Biochemist: The target is a DUF721 domain-containing protein from Comamonadaceae: MNAHTSRQHLPLSLQEAAQASPVLAHLSELSRESQARLLAIRPILPAVLHPAVLAGPIEGRNWCLIVKNNAAAAKIRQLLPAFETRLRSQGLPVDSIRIKVQSPAN

The starting minibinder is: QFFFNFEFLENAPDDDDDDFDEEIARELRAAARRIYRRLPPDDPDYPERILALFELLGKIALMMSGGSASAARRFLRDVRREFQ

Co-folded model of the target and the binder:
Amino acid sequence: MNAHTSRQHLPLSLQEAAQASPVLAHLSELSRESQARLLAIRPILPAVLHPAVLAGPIEGRNWCLIVKNNAAAAKIRQLLPAFETRLRSQGLPVDSIRIKVQSPAN
Amino acid sequence: QFFFNFEFLENAPDDDDDDFDEEIARELRAAARRIYRRLPPDDPDYPERILALFELLGKIALMMSGGSASAARRFLRDVRREFQ
Repeated sequence: MNAHTSRQHLPLSLQEAAQASPVLAHLSELSRESQARLLAIRPILPAVLHPAVLAGPIEGRNWCLIVKNNAAAAKIRQLLPAFETRLRSQGLPVDSIRIKVQSPAN
Repeated sequence: QFFFNFEFLENAPDDDDDDFDEEIARELRAAARRIYRRLPPDDPDYPERILALFELLGKIALMMSGGSASAARRFLRDVRREFQ
């Protein structure tokens, strides 16, 4: 079953990143915080929208959600109050969620 | 598990995004190369380790670029070139 003892997956790679570059370590921490927020709202995000979003930049209590196009963004804007409530209940409160659309003409 | 969506990046239209700090980008590429060099190519998990590295870099590029998928795609392309 446990045929290999490779301990150099993601956790060791993150340690190596921290040793190689403090900037990489800081950005890794920010990305982890952003991803945690996306994972927290995922249960109330309609499944059809899952491929249309990515976790975006986080600056303190302001979180960016990256969205594929305007059609997906319109649906997500209707859900923002529910997302904010869910995040608060999960201990990950935000002051705002900014939507950044990648393909505004589409 | 919620995996990083590389197709989102690959399919994003090009944009005029100049939020990318070139000095920070160079530092990150150098760090990525140091990590890459330490991965043993004969490890049965090598493909998964390379994927995990690029998932991390993709997430970081989105933080660094202000949420630009096309800028993140360009950064990952530059990293691949440096892995020669």

Structural biologist: All structures and binding changes here are computed, not measured.

Biochemist: Is the design with F8A, I60L and L62E a better binder than the starting one?

Structural biologist: No, it is predicted to be far poorer, and it cannot be placed reliably. Originally, binder F8 lies against target A52, V53, L54, I66, V67, K68 and Q102. Binder L62 shares target L54 and I66, while binder I60 meets target L24, L27 and S28. Removing the ring and adding charge probably spoils a hydrophobic patch, though no mutation is isolated.

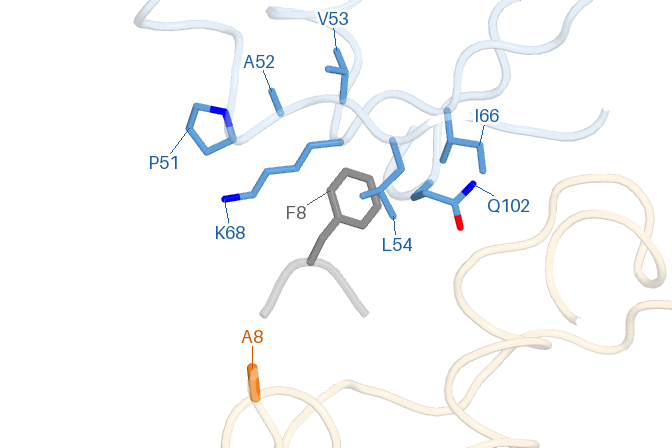
F8A overlaid on the earlier pose near target A52, L54 and I66, with the old side chain gray, the new orange and target residues blue. In every panel, a dashed line is a polar contact in that particular model; only those that persist from model to model count as bonds in the text.

Biochemist: Consider Q1P, I24T and G66D. Do they raise, lower or preserve binding?

Structural biologist: They raise predicted binding, and this becomes the running best. Binder G66 only brushes the target, whereas D66 forms salt bridges with target R98 and K100, plus a backbone hydrogen bond to K100. An acid facing basic residues is the likeliest explanation, since binder P1 and T24 make only glancing contact.

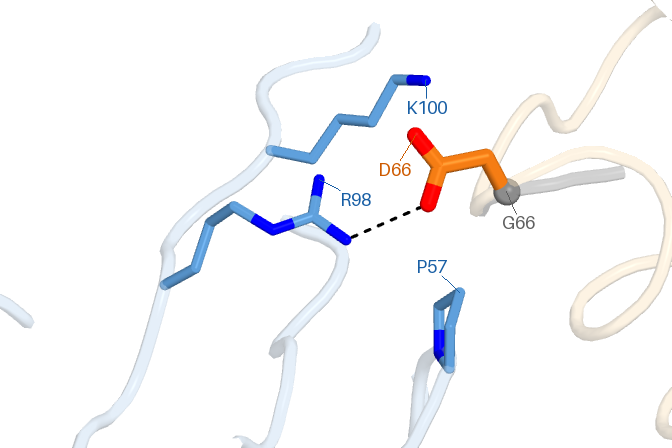
G66D beside target P57, R98 and K100.

Biochemist: Does the design with F8M, E27R and G67T outperform the running best?

Structural biologist: No, it underperforms badly in the prediction, with no dependable placement. It replaces binder F8's ring, reverses the charge of binder E27, which hydrogen-bonds to target S21, and adds a branched side chain at binder G67, whose backbone bonds to target Q102. Any of these could be responsible.

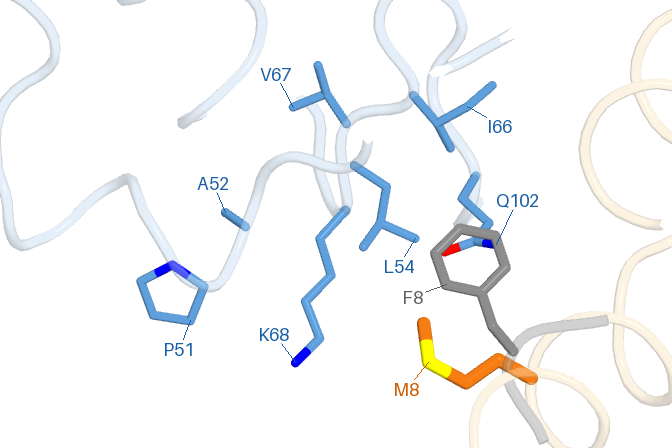
F8M among target A52, L54, I66 and K68.

Biochemist: Do E48Q, E55N and G67N make a better binder?

Structural biologist: No, a much poorer one is predicted, again without a reliable pose. Neither binder glutamate has a steady target contact, so suspicion falls on binder G67. Glycine allows backbone angles that this loop may need to reach target Q102.

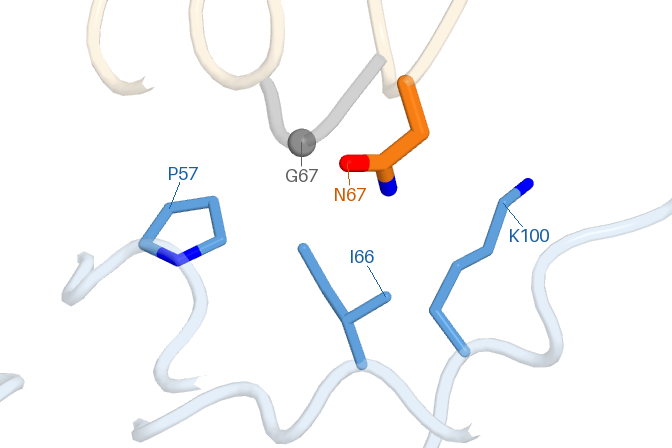
G67N near target P57, I66 and K100.

Biochemist: What do F2P, F3P and N5D do to binding?

Structural biologist: They raise it in the model, and all are carried into the new running best. Binder P2 rests against target L39 and R42, where F2 had only been grazing R42. Binder position 3 stays off the target, and D5 gives up N5's hydrogen bond to the target P51 backbone. The prolines may stiffen the binder's N-terminus in a useful position.

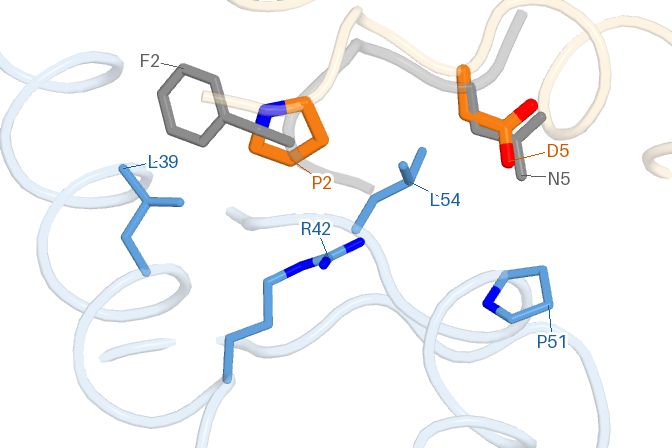
F2P and N5D with target L39, R42, P51 and L54.

Biochemist: Does the design with D17S, E55D and K59G beat the running best?

Structural biologist: No, predicted performance is on par, so the running best stays. Binder positions 17 and 55 have no steady contact before or after. Binder K59 leans on target Q35, while glycine merely skims target S31, suggesting that the lysine's contact is dispensable.

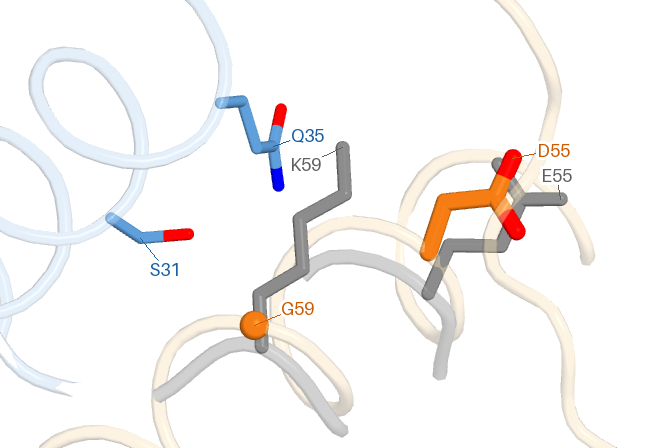
K59G and E55D with target S31 and Q35.

Biochemist: Is the L39R, A52V and A69I design a better binder?

Structural biologist: No, it is predicted to be far poorer, and the pose shifts. Binder R39 loses leucine's hydrophobic contact with target L10, and binder I69 loses alanine's backbone hydrogen bond to target Q102. Binder V52 reaches target P11, but binder F8 slips off target A52 and V53. Position 69 may have little room for bulk.

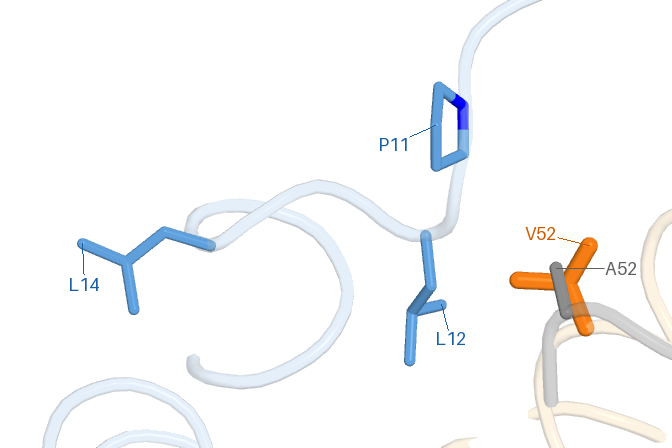
A52V near target P11, L12 and L14.

Biochemist: Consider F8E, P44A and A52E. Is binding raised, lowered or preserved?

Structural biologist: Predicted binding drops sharply, with a shifted pose. Binder E8 gains a salt bridge with target K68 but abandons the ring's hydrophobic contacts, apparently a poor exchange. Binder position 44 stays off the target, and position 52 still just grazes target L14.

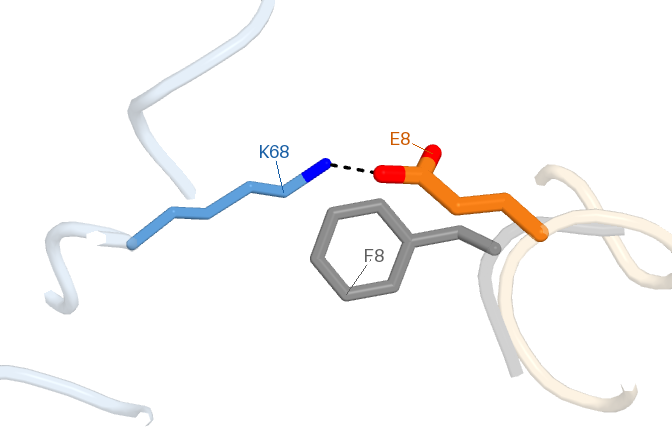
F8E beside target K68, with the old binder overlaid on the new pose.

Biochemist: Do E27I, P44E and L53T outperform the running best?

Structural biologist: No, the design is predicted to underperform. Binder I27 touches target V23 less than glutamate does, and neighbouring binder L28 loses target V23, L24 and L27. Binder T53 moves against target L14, and E44 makes no steady contact. Loosening the fit between the helices probably outweighs the new contacts.

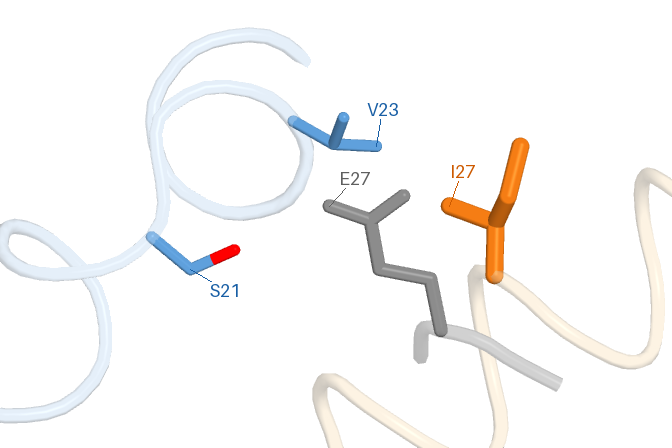
E27I near target S21 and V23.

Biochemist: Would F8S, P13S and D66W give a better binder?

Structural biologist: No, the prediction is far poorer, and the binder moves. Its serines make no steady contact, forfeiting F8's patch and P13's fit against target Q102 and S103. Binder W66 lies against target P57 and C64 but cannot replace the salt bridges.

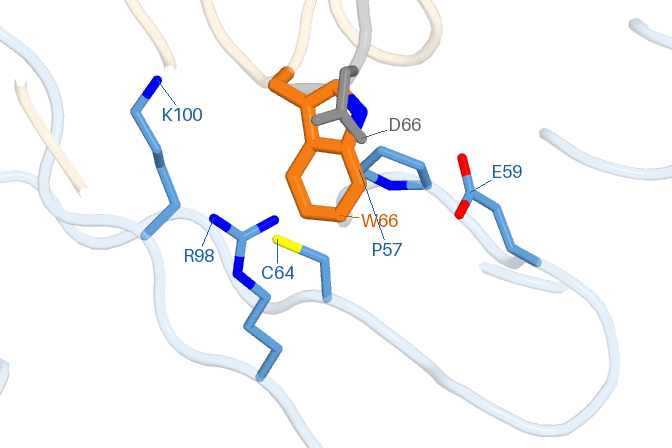
D66W among target P57, C64, R98 and K100.

Biochemist: How do P13R, L28I and P40E affect binding?

Structural biologist: They preserve predicted binding and are not carried forward. Binder R13 forms a backbone hydrogen bond with target S103 and extends along P104 and A105. Binder I28 keeps leucine's partners, target V23, L24 and L27, as befits a similar hydrophobe, while E40 stays clear. Binder D66 loses its salt bridge to target K100, so gains and losses may cancel.

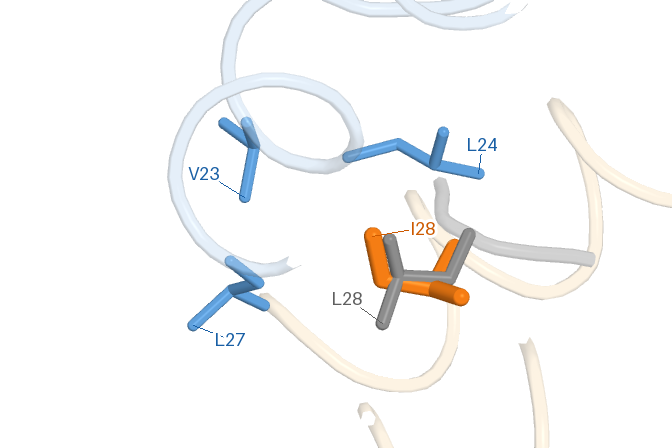
L28I against target V23, L24 and L27.

Biochemist: Does the R49D, D66W and A69Q design outperform the running best?

Structural biologist: No, it falls far short in the model, and the pose shifts. Binder D49 picks up target P11, and W66 covers target P57, C64, I66 and K100. But the salt bridges vanish, and binder Q69 lets go of target Q102. Bulk seems a poor substitute for those polar interactions.

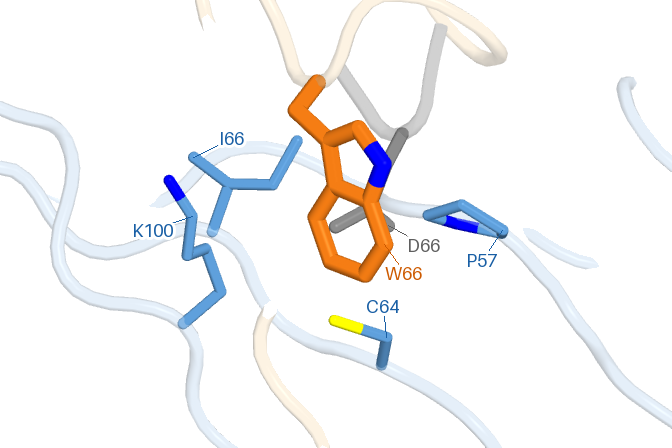
D66W with target P57, C64, I66 and K100, with the old binder overlaid on the new pose.

Biochemist: Is the binder better with I35L, R49L and S70E?

Structural biologist: No, it is predicted to be far poorer. Locally, binder L35 keeps target L14 and A17 and adds L24, binder L49 gains target P11, and binder E70 still skims target Q102. Those contacts don't explain the drop. Losses elsewhere might: binder F8, L62 and D66 lose their contact with target V53, contact with L54 and salt bridge to K100, respectively.

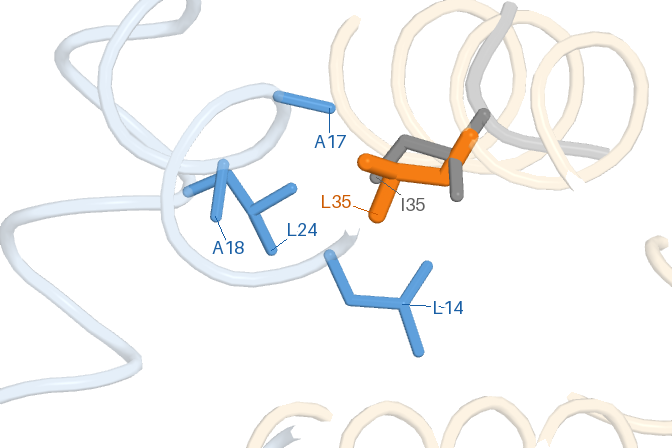
I35L among target L14, A17, A18 and L24.

Biochemist: Consider F8W, S68L and A69S. Which way does binding go?

Structural biologist: Far down, by prediction. Binder W8 keeps target L54 and I66 but loses A52 and V53, so the larger ring may fit less well. Binder L68 gains a backbone hydrogen bond to target Q102, while binder S69 and P13 both lose that residue.

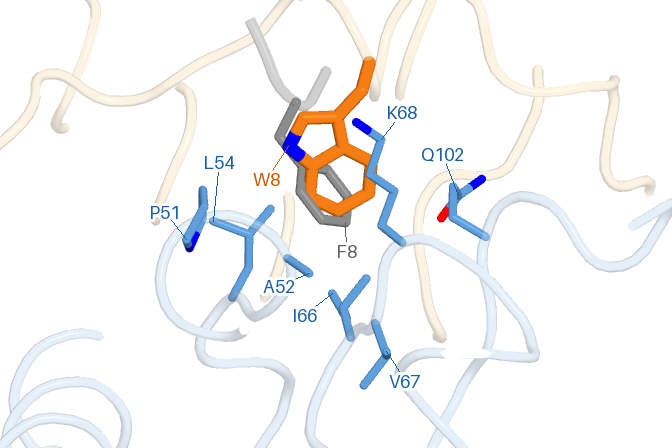
F8W near target A52, L54, I66 and K68.

Biochemist: Do D5I, L39A and L53V improve on the running best?

Structural biologist: No, the design is predicted to underperform greatly. Binder I5 loses aspartate's light touch on target P51 and L54, and binder A39 no longer reaches target L10. Binder V53 grazes target L12 instead of L14. Shortening both leucines may weaken support for the helices, as binder L28 loses target V23 and binder I60 loses target L24.

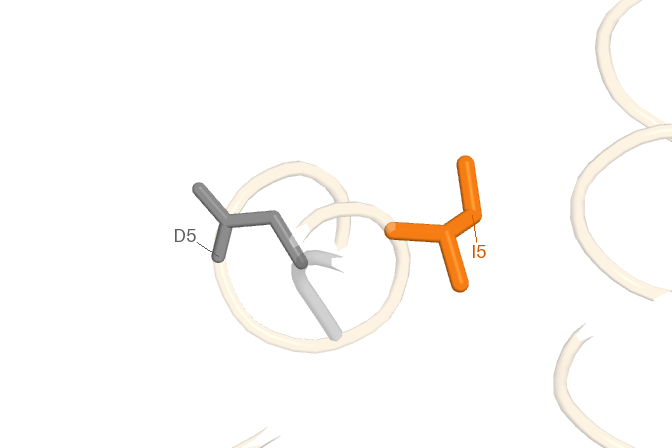
D5I, with the old binder overlaid on the new pose and no target residue close enough to draw.

Biochemist: Is the F8M, I35L and R49M design a better binder?

Structural biologist: No, a far poorer one is predicted. Binder M8 retains most of the ring's partners but trades target I66 for V67. Binder L35 loses target L14, which binder M49 only brushes, and binder L62 loses target L54. Flexible methionine may fill this site less well than a rigid ring, though the other mutations could contribute.

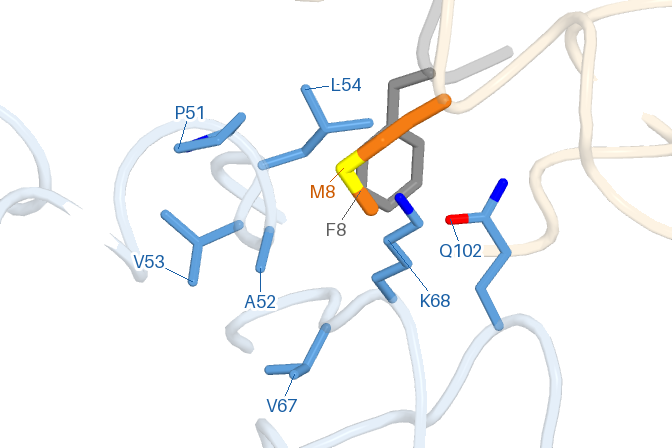
F8M against target A52, V53, L54 and K68.

Biochemist: Do A31S, P40I and L62K raise, lower or preserve binding?

Structural biologist: They lower predicted binding drastically, leaving no trustworthy pose. In the running best, binder A31 grazes target S21 and L24, binder P40 has no steady contact, and binder L62 sits against target L54 and I66. As with L62E, a charge on that hydrophobic surface is the likeliest problem.

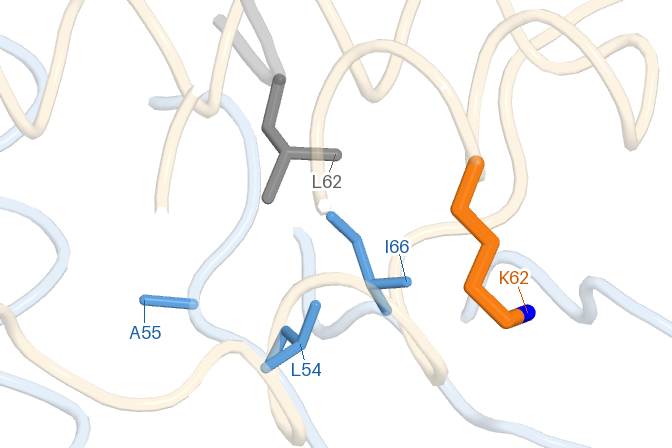
L62K overlaid on the earlier pose near target L54, A55 and I66.

Biochemist: Which design is best overall?

Structural biologist: The one carrying Q1P, F2P, F3P, N5D, I24T and G66D, which has a confidently modelled interface and is predicted to bind better than the start: PPPFDFEFLENAPDDDDDDFDEETARELRAAARRIYRRLPPDDPDYPERILALFELLGKIALMMSDGSASAARRFLRDVRREFQ

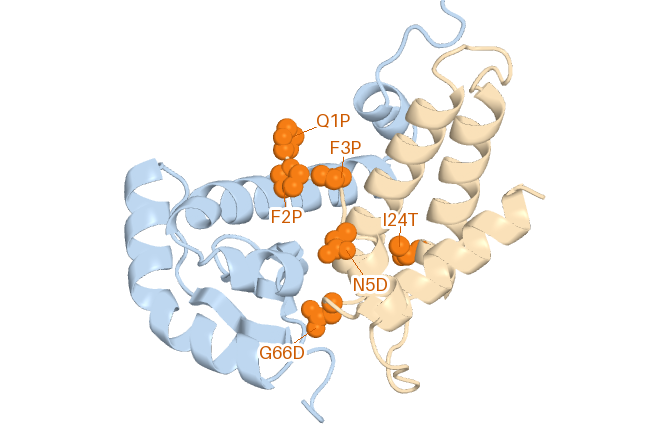
The final complex, with the target pale blue, the binder pale orange and side chains that differ from the start as orange spheres.

Biochemist: What does this target want from a binder?

Structural biologist: The predictions favor hydrophobic side chains on the target's strands, specifically phenylalanine at binder position 8 and leucine at 62, both against target L54 and I66. Nearby, they favor aspartate at binder 66 facing target R98 and K100, with binder G67 and A69 keeping backbone hydrogen bonds to target Q102.

Along the target's helices, they favor aliphatic residues at binder 28 and 60 against target L24 and L27, binder I35 against target L14 and A17, and binder M63 against target L30 and S31. At the edges, binder L39 meets target L10, and binder P2 meets target L39 and R42. Binder positions 13 and 59 appear more tolerant.

Because mutations always come in groups, each preference is an inference. Still, the predictions argue against replacing binder F8, G67 or A69, putting a charge at 62, swapping D66 for a bulky aromatic, or gaining peripheral contacts at the expense of the central ones.